# A nanobody against ribosome-binding factor A

A site that mixes charge with exposed hydrocarbon poses a double problem: a binder must cover the nonpolar atoms without stranding charged groups away from water. On ribosome-binding factor A from Chloroflexota, the site comprised helices and an adjoining loop, where leucine, valine and isoleucine lay among basic and acidic side chains.

Target sequence: MSKRTEKVADLIQEVLAEQIDRKLKHPDIANLMVSITRVDVTPDFGHAKIYVSILGDSLISAKAIDALIHSAPYLHRQLIQEIHLRRIPKLEFIEDRSMEEAEQLSTLFKSIESSINSKKEL

Starting nanobody: QVQLQESGGGLVQAGGSLRLSCAASGSSIEILIAGWYRQAPGKQREFVAISAGIKAKYAGSVKGRFTISRDNAKNTVYLQMNSLEPEDTAVYYCNVDDDDDEYWGQGTQVTVSA

In silico complex, binder last:
């Protein structure tokens, strides 16, 4: 069975993905590949953590996160208009760096292999 | 105490349509979140559709064919099912949330024959 917070998280993700993809015109977000990877809603519906993955280097990612934070009041208003719950959580945007962290670990392993004169490709 | 009763299920040929209804009765309720789930024999219950306000989300397998709707004056939730396929055969369960509580119906059987 779905919990109420999971139901609300799913609906929030749907609204925000549409807004970011098609409506938000901020120059640091427009034309970027921004994906929402997870939404966590507190049980009292006061707060939602919105995890986003952004295709680009660290400067591009930082600018995009700042733009999302600046856009949070607008995005919150869109949620209120569409979902009609008694409480709509305040939004906190968090960069999901899991792919970047995995790539950094892979690079470290390749560097160690090179220093031992070992060749391993795949 | 709130009671949910699904209706509108039955046997239908592939390509056909059914409209499921889920009426809430008993204590006063304001439906905030409405949903439909289904369970085929030997499988776990799976998500079909959910809505709150004007926003709805559907399982990928039913998107474009099924539409969730509601009539708040009648405290009734609907699922319009078009272009039905044998794979849609299942017991369909209504689920609603008010401000505090979650409620489930007892289910209605939908059987789609080739």
């Amino acid at each position: 069975m779905s919990k109420r917070t999971e139901k609300v998280a799913d609906l929030i993700q749907e609204v925000l993905a549409e807004q970011i993809d098609r409506k938000l015109k901020h120059p640091d977000i427009a034309n970027l590949m921004v994906s929402i990877t997870r939404v966590d809603v507190t049980p009292d519906f006061g707060h939602a953590k919105i995890y986003v993955s952004i295709l680009g280097d660290s400067l591009i990612s930082a600018k995009a996160i700042d733009a999302l934070i600046h856009s949070a009041p607008y995005l919150h208003r869109q949620l209120i208009q569409e979902i009609h719950l008694r409480r709509i959580p305040k939004l906190e945007f968090i960069e999901d760096r899991s792919m970047e962290e995995a790539e950094q670990l892979s690079t470290l392993f390749k560097s160690i292999e090179s220093s031992i004169n070992s060749k391993k490709e795949l | 105490q709130v009671q949910l009763q699904e209706s509108g299920g039955g046997l239908v040929q592939a390509g056909g349509s059914l409209r499921l209804s889920c009426a809430a009765s008993g204590s006063s309720i304001e439906i905030l979140i409405a949903g439909w789930y289904r369970q085929a024999p030997g499988k776990q219950r799976e998500f079909v559709a959910i809505s709150a306000g004007i926003k709805a989300k559907y399982a990928g397998s039913v998107k474009g064919r099924f539409t969730i709707s509601r009539d708040n004056a009648k405290n009734t939730v609907y699922l319009q099912m078009n272009s039905l396929e044998p794979e849609d055969t299942a017991v369909y369960y209504c689920n609603v949330d008010d401000d505090d509580d979650e409620y489930w119906g007892q289910g209605t059987q939908v059987t789609v024959s080739a």

All structures and outcomes here came from a predictive model rather than measurement, and real binding may differ. Numbering runs sequentially along each chain, not by an antibody scheme.

The nanobody began with its first binding loop, CDR1, near the target's Leu85 and Arg86, CDR2 against Leu11 and Glu82, and CDR3 facing Arg4 and Lys7. Each trial made several swaps in the working design, the best nanobody so far.

## Trial 1: lysine 55 to asparagine, aspartate 97 to tryptophan, aspartate 98 to glutamate

Lys55 in CDR2 touched target Glu14, Val15 and Glu82 and formed a salt bridge with Glu18. In CDR3, Asp97 paired with target Arg4 and Lys7, while the Asp98 backbone hydrogen-bonded to Arg4. Made in the working design, these swaps greatly impaired predicted binding. No reliable complex emerged, though losing two sets of salt bridges was a plausible cost.

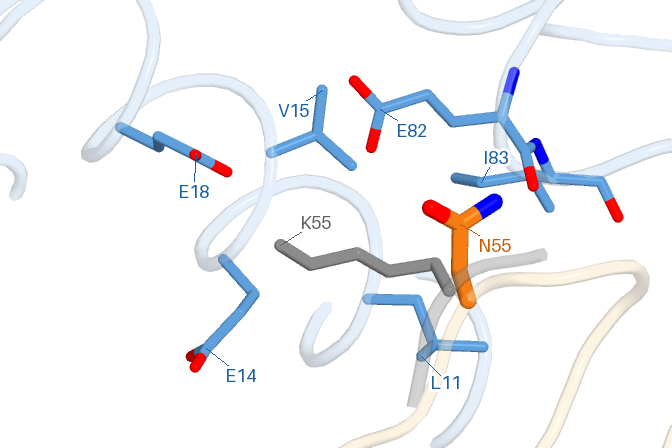
Lysine 55 to asparagine, overlaid on the earlier pose, with the old side chain gray, the new orange, and target residues including Glu14, Glu18 and Glu82 blue. Each close-up shows one of several predicted models, with close polar atoms joined by dashes; the text counts only contacts that most of the models share.

## Trial 2: isoleucine 54 to glycine, lysine 57 to arginine, aspartate 97 to leucine

In CDR2, Ile54 held target Glu82 by packing and a backbone hydrogen bond, and Lys57 paired with target Asp10. Asp97 bridged target Arg4 and Lys7. With these swaps introduced, the computed verdict was severe impairment. The nanobody could not be placed with confidence; lost charge and a looser CDR2 may both have contributed.

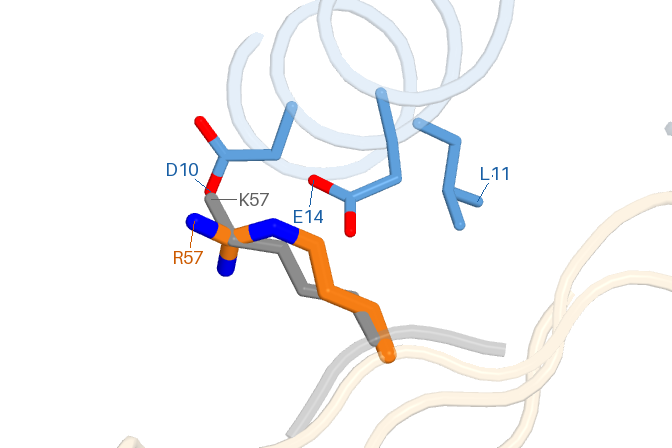
Lysine 57 to arginine, overlaid on the earlier pose beside target Asp10, Leu11 and Glu14.

## Trial 3: leucine 32 to lysine, alanine 34 to valine, isoleucine 54 to leucine

In CDR1, Leu32 rested on target Arg86 and Ala34 had no consistent partner, while Ile54 held target Glu82. This variant outperformed the working design in predicted binding, and all three swaps were carried forward.

Leu54 kept the Glu82 contacts and also reached target His84. Lys32 only grazed the target, and Val34 still lacked a partner. Elsewhere, Ile33 and Asp97 gained contacts with target Arg4, and Ala52 with Leu85, while Lys55 and Asp99 gave some up. Better seating against the target's loop may explain the gain, but no single swap could be credited.

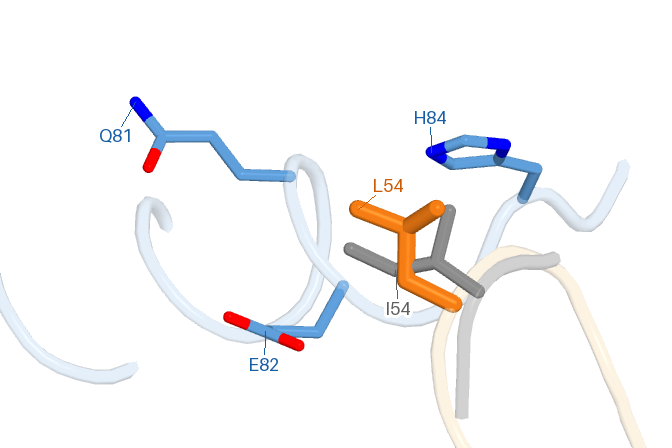
Isoleucine 54 to leucine beside target Gln81, Glu82 and His84.

## Trial 4: glycine 53 to lysine, aspartate 98 to glutamine

Gly53 in CDR2 now brushed target Glu82 and His84, and Asp98 brushed target Arg4. The variant was dropped, with far worse modelled binding. Its placement was uncertain. Lysine may have crowded a turn suited to glycine, and both swaps made the nanobody more positive near a partly basic site.

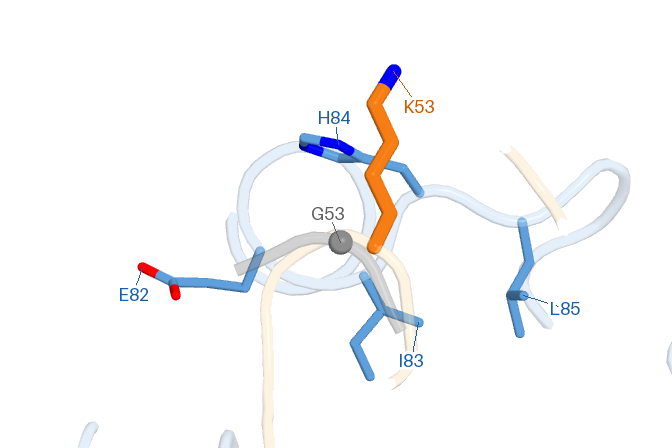
Glycine 53 to lysine, overlaid on the earlier pose near target Glu82 and His84.

## Trial 5: lysine 32 to tryptophan, aspartate 97 to glutamine

Lys32 skimmed target His84 and Leu85, whereas Asp97 formed salt bridges with target Arg4 and Lys7. Put into the working design, the pair sharply weakened predicted binding. Trp32 remained peripheral. Gln97 lay against Arg4 and hydrogen-bonded to Lys7, suggesting that a neutral amide could reach the same partners without replacing a carboxylate's attraction.

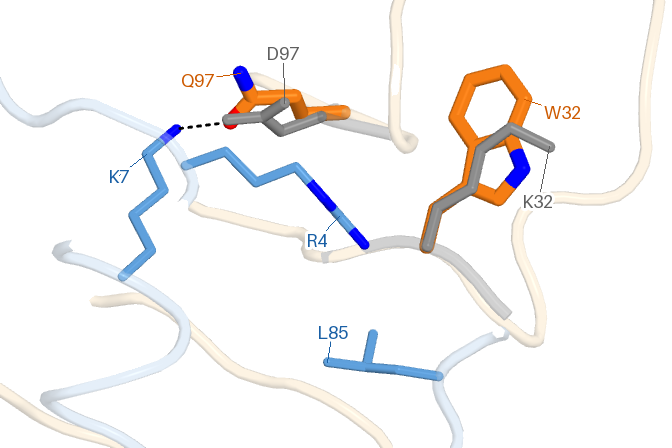
Aspartate 97 to glutamine and lysine 32 to tryptophan, with target Arg4, Lys7 and Leu85.

## Trial 6: isoleucine 31 to aspartate, lysine 55 to glycine

Ile31 in CDR1 leaned on target Arg86. Lys55 lay across target Glu14 and Val15 and paired with Glu18. Once both swaps were introduced, the predicted verdict was improvement, and this became the working design.

Asp31 kept the contact with Arg86 and added a salt bridge, a likely benefit. Gly55 made only glancing contacts, so the Glu18 bridge appeared dispensable here. Ile33 also gained target Leu11, while Leu54 lost its packing against His84.

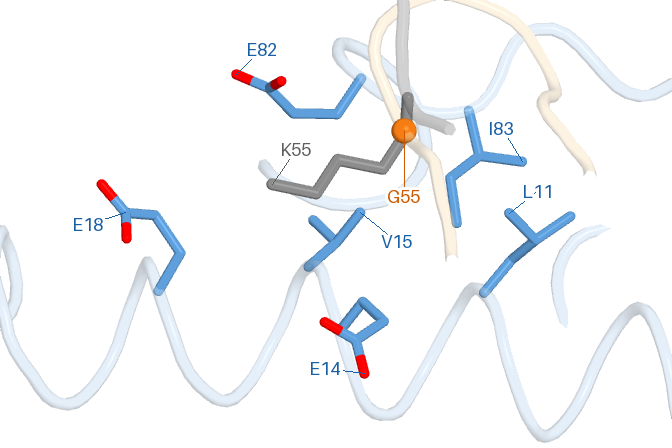
Lysine 55 to glycine near target Glu14, Val15, Glu18 and Glu82.

## Trial 7: isoleucine 33 to phenylalanine, aspartate 97 to tryptophan

Ile33 in CDR1 nestled among target Arg4, Lys7, Leu11 and Leu85, and Asp97 paired with the first two. The nanobody carrying both aromatics fell far below the working design in computed binding. No dependable arrangement was found. The rings may have overfilled this region while removing a useful charge.

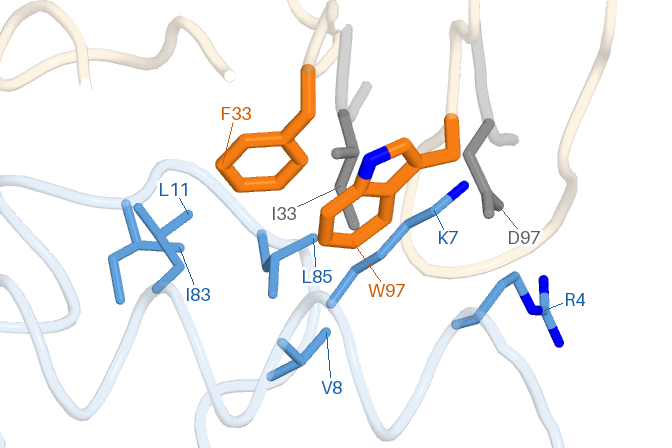
Isoleucine 33 to phenylalanine and aspartate 97 to tryptophan, with target Arg4, Lys7, Leu11 and Leu85.

## Trial 8: isoleucine 33 to tyrosine, serine 51 to leucine

Ile33 covered the patch around target Leu11 and Leu85, and Ser51 in CDR2 just reached Leu11. The variant was set aside, its predicted binding much poorer. The nanobody docked differently, with Tyr33 against target Leu59 and Lys63 and Leu51 lacking a steady partner. The shift suggested that the original fit could not accommodate the added bulk.

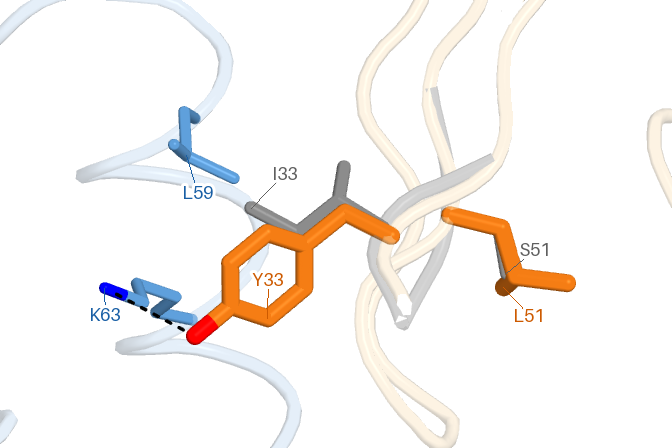
Isoleucine 33 to tyrosine and serine 51 to leucine, with the old binder overlaid on the new pose by target Leu59 and Lys63.

## Trial 9: isoleucine 50 to valine, glycine 53 to proline, aspartate 97 to glycine

Ile50 in CDR2 pressed against target Lys7 and Leu11, Gly53 skirted Glu82 and His84, and Asp97 held Arg4 and Lys7. In the working design, these swaps badly impaired modelled binding. The contacts could not be trusted, leaving reduced packing, a constrained backbone and lost charge as possible causes.

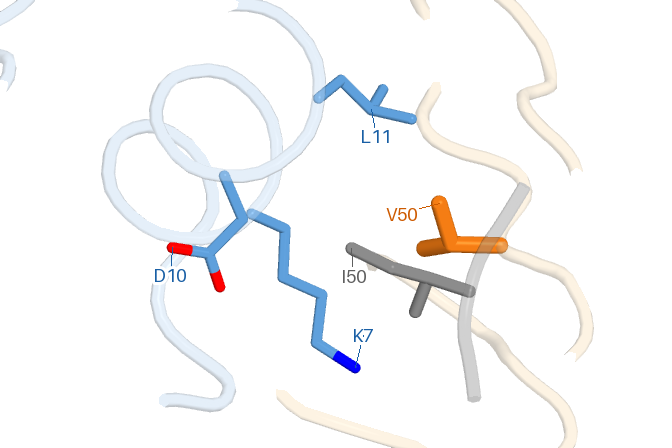
Isoleucine 50 to valine beside target Lys7, Asp10 and Leu11.

## Trial 10: lysine 32 to leucine, alanine 52 to phenylalanine, aspartate 97 to tryptophan

Lys32 grazed target Leu85, Ala52 in CDR2 fitted against target Ile83 and Leu85, and Asp97 engaged Arg4 and Lys7. With these swaps, the expected result was a large loss of binding. No convincing complex formed. Leucine 32 had been accommodated in the starting design, so the two large rings were likelier causes.

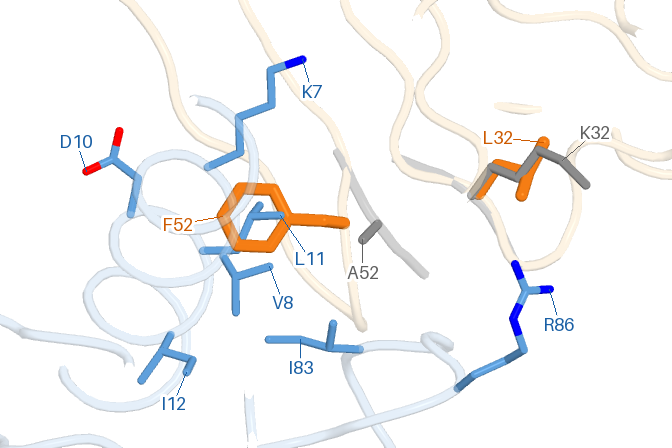
Alanine 52 to phenylalanine and lysine 32 to leucine, overlaid on the earlier pose near target Leu11, Ile83 and Arg86.

## Trial 11: glycine 53 to asparagine, aspartate 98 to threonine

Gly53 lightly touched target Glu82 and His84, as Asp98 did target Arg4. This nanobody underperformed the working design in predicted binding. Yet Asn53 hydrogen-bonded to target His84 and the Gln81 backbone, Gly55 bonded to the Glu82 backbone, and Glu102 in CDR3 paired with target Lys3. These gains did not explain the decline.

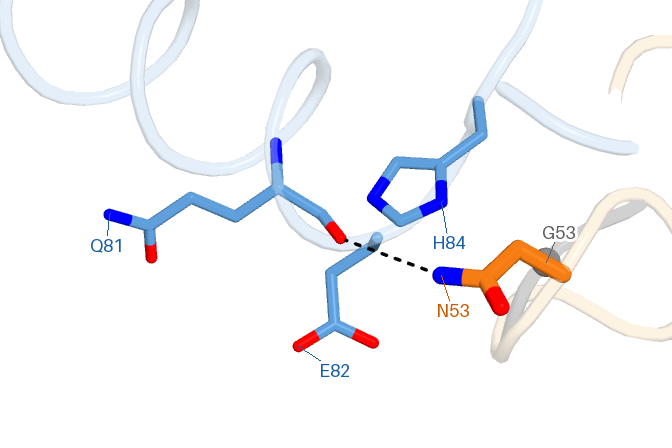
Glycine 53 to asparagine beside target Gln81, Glu82 and His84.

## Trial 12: lysine 57 to arginine, aspartate 98 to glutamate

Lys57 paired with target Asp10 and lay against Glu14, while Asp98 scarcely met target Arg4. The variant was dropped for weaker computed binding. Both new residues kept their predecessors' charges and contacts, but neighboring Asp99 lost its salt bridge to Arg4. The longer side chains may have disturbed the alignment of CDR3.

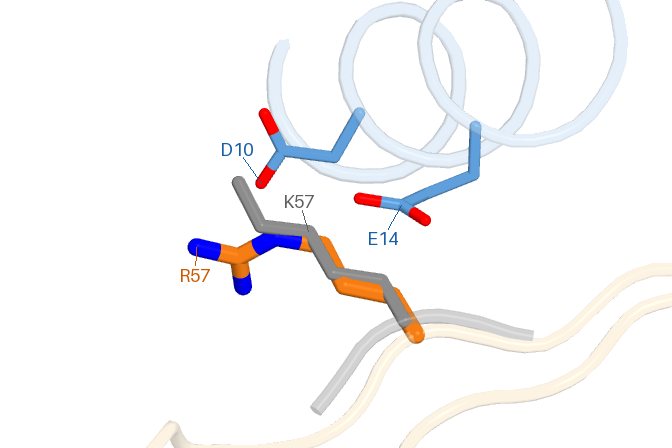
Lysine 57 to arginine beside target Asp10 and Glu14.

## Trial 13: glycine 53 to serine, aspartate 98 to tyrosine

Gly53 sat at the fringe of target Glu82 and His84, and Asp98 at that of Arg4. Swapped into the working design, serine and tyrosine greatly reduced predicted binding. Ser53 hydrogen-bonded to His84, and other contacts appeared, but Tyr98 found no stable partner and Ile33 lost target Arg4. New bonds perhaps could not repay the loss of glycine's flexibility or of CDR3 charge.

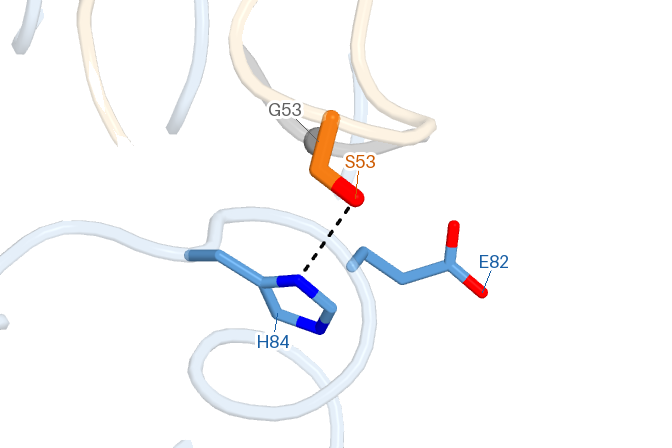
Glycine 53 to serine beside target Glu82 and His84.

## Trial 14: serine 51 to phenylalanine, aspartate 99 to arginine, glutamate 102 to phenylalanine

Ser51 brushed target Leu11. In CDR3, Asp99 bridged target Arg4, Arg86 and Arg87, and Glu102 paired with Lys7. With all three replaced, the modelled verdict was severe impairment. The nanobody moved: Arg99 met target Asp66 and His70, Phe102 grazed target Lys63, and Phe51 held nothing steadily. Reversing a charge beside three arginines probably disfavored the original site.

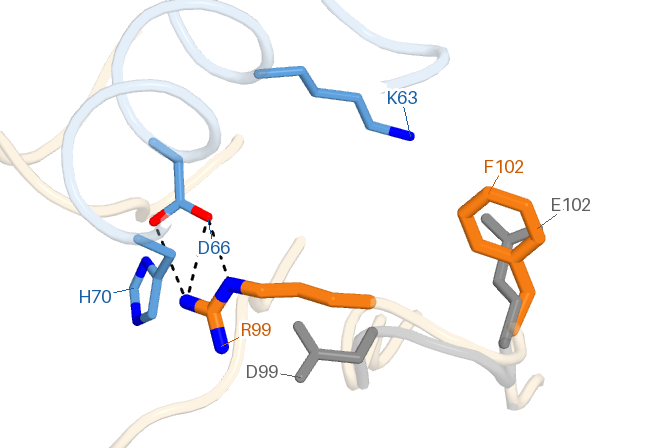
Aspartate 99 to arginine and glutamate 102 to phenylalanine, with the old binder overlaid on the new pose by target Lys63, Asp66 and His70.

## Trial 15: lysine 32 to tyrosine, serine 51 to valine

Lys32 and Ser51 made only faint contact with target Leu85 and Leu11, respectively. The nanobody carrying these swaps trailed the working design in predicted binding. Tyr32 and Val51 were equally marginal, so the contacts offered no explanation.

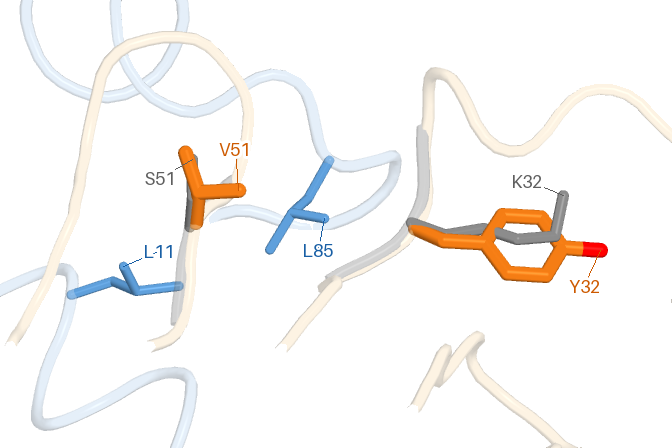
Lysine 32 to tyrosine and serine 51 to valine, with target Leu11 and Leu85.

## Trial 16: aspartate 97 to glutamate, aspartate 98 to threonine

Asp97 paired with target Arg4 and Lys7 and also held Arg4 through its backbone; Asp98 hardly touched that arginine. The variant was not kept, as it was predicted to bind worse. Glu97 preserved both salt bridges, but the backbone bond passed to Thr98, and Ile33 lost target Leu11. A longer acid may have shifted the loop, or the missing charge at 98 may have mattered.

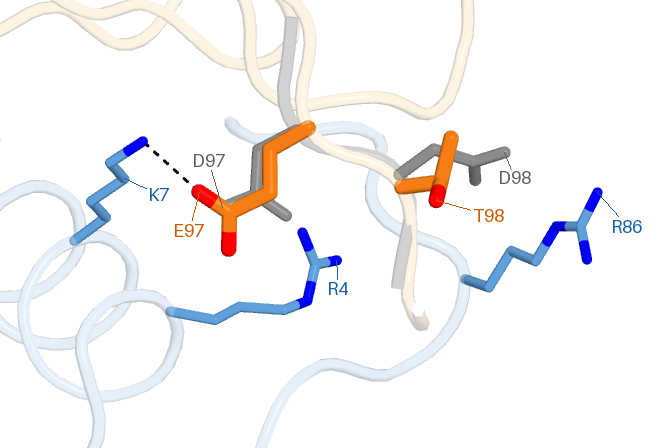
Aspartate 97 to glutamate and aspartate 98 to threonine, with target Arg4, Lys7 and Arg86.

## Trial 17: aspartate 31 to glycine, isoleucine 50 to aspartate, leucine 54 to phenylalanine

Asp31 paired with target Arg86, Ile50 covered target Lys7 and Leu11, and Leu54 held target Glu82. Applied to the working design, the swaps severely impaired computed binding. The docking was unresolved. Removing a salt bridge and setting a carboxylate against leucine were both plausible penalties.

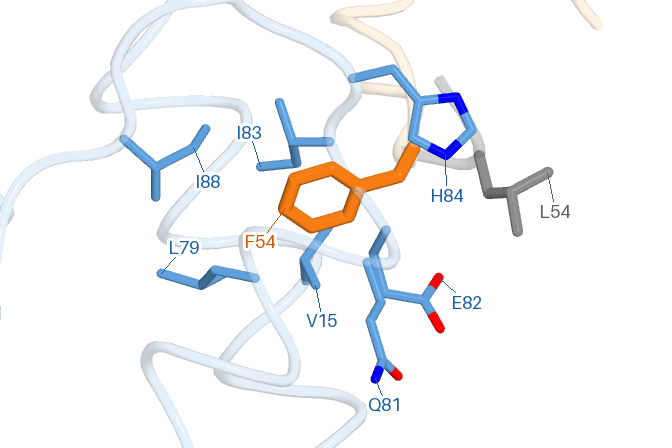
Leucine 54 to phenylalanine, overlaid on the earlier pose near target Gln81, Glu82 and His84.

## Trial 18: aspartate 31 to tyrosine, serine 51 to aspartate

Asp31 formed a salt bridge with target Arg86, and Ser51 skimmed target Leu11. When both were swapped, the prediction was far weaker binding. Tyr31 lay against target Leu85 and Arg86 without the bridge, and Asp51 had no lasting contact. Although CDR2 gained backbone hydrogen bonds, the lost ion pair or the unpartnered acid may have cost more.

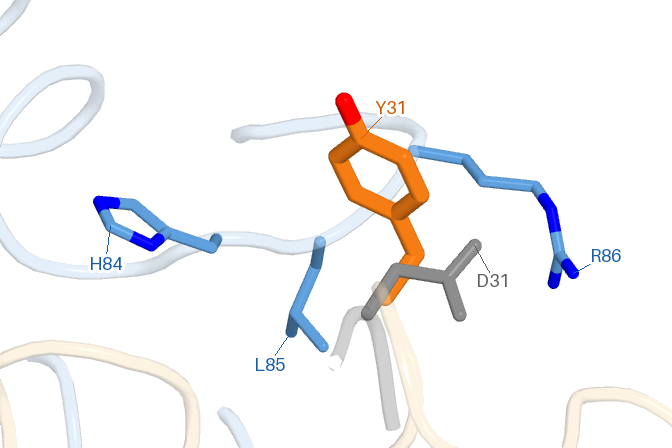
Aspartate 31 to tyrosine beside target His84, Leu85 and Arg86.

## Trial 19: alanine 56 to glycine, lysine 57 to proline

In CDR2, Ala56 grazed target Leu11 and Glu14, while Lys57 paired with Asp10 and rested on Glu14. This variant fell short of the working design in modelled binding. Gly56 stayed marginal, and Pro57 touched all three target residues but formed no salt bridge. Ala52 gained contacts as Leu54 lost its backbone bond to target Glu82, suggesting that a rearranged loop compounded the lost charge.

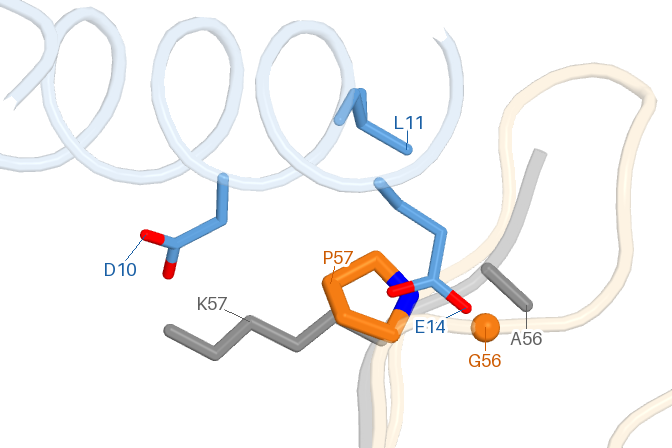
Lysine 57 to proline and alanine 56 to glycine, with target Asp10, Leu11 and Glu14.

## The resulting design

The best design came from trial 6. It combined isoleucine 31 to aspartate and lysine 55 to glycine with the earlier leucine 32 to lysine, alanine 34 to valine and isoleucine 54 to leucine. Its interface was confidently modelled, and its predicted binding far exceeded that of the start.

Final nanobody: QVQLQESGGGLVQAGGSLRLSCAASGSSIEDKIVGWYRQAPGKQREFVAISAGLGAKYAGSVKGRFTISRDNAKNTVYLQMNSLEPEDTAVYYCNVDDDDDEYWGQGTQVTVSA

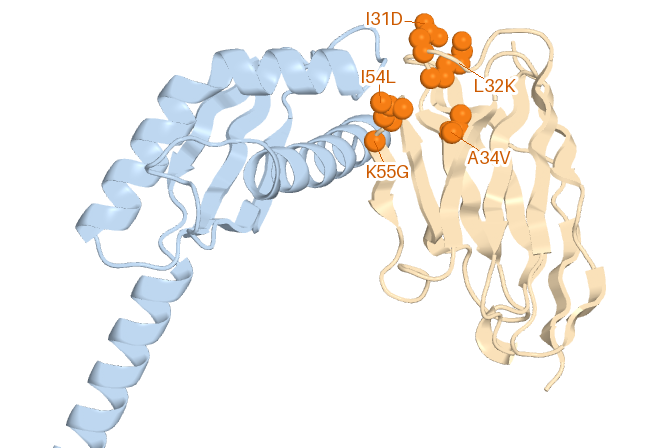
The final complex, with the target pale blue, the binder pale orange and side chains differing from the start as orange spheres.

## What the predictions favored

The predictions favored acids facing the target's basic residues: Asp31 at Arg86, Asp97 at Arg4 and Lys7, Asp99 among Arg4, Arg86 and Arg87, and Glu102 at Lys7, supported by a hydrogen bond from Asn95. The binder's Lys57 supplied the opposite charge for target Asp10.

Between these charges, they favored aliphatic side chains of modest size. The binder's Ile33, Ile50 and Ala52 covered target Leu11, Ile83 and Leu85, while Leu54 held target Glu82 by packing and a backbone hydrogen bond.

They disfavored variants with aromatics at binder positions 33 or 52, larger residues at 51 or 53, or fewer acids in CDR3. Because swaps always came in groups, these preferences remained inferences. Even variants that conserved charge or added hydrogen bonds could fare worse, suggesting that this site rewarded the placement of a group as well as its chemistry.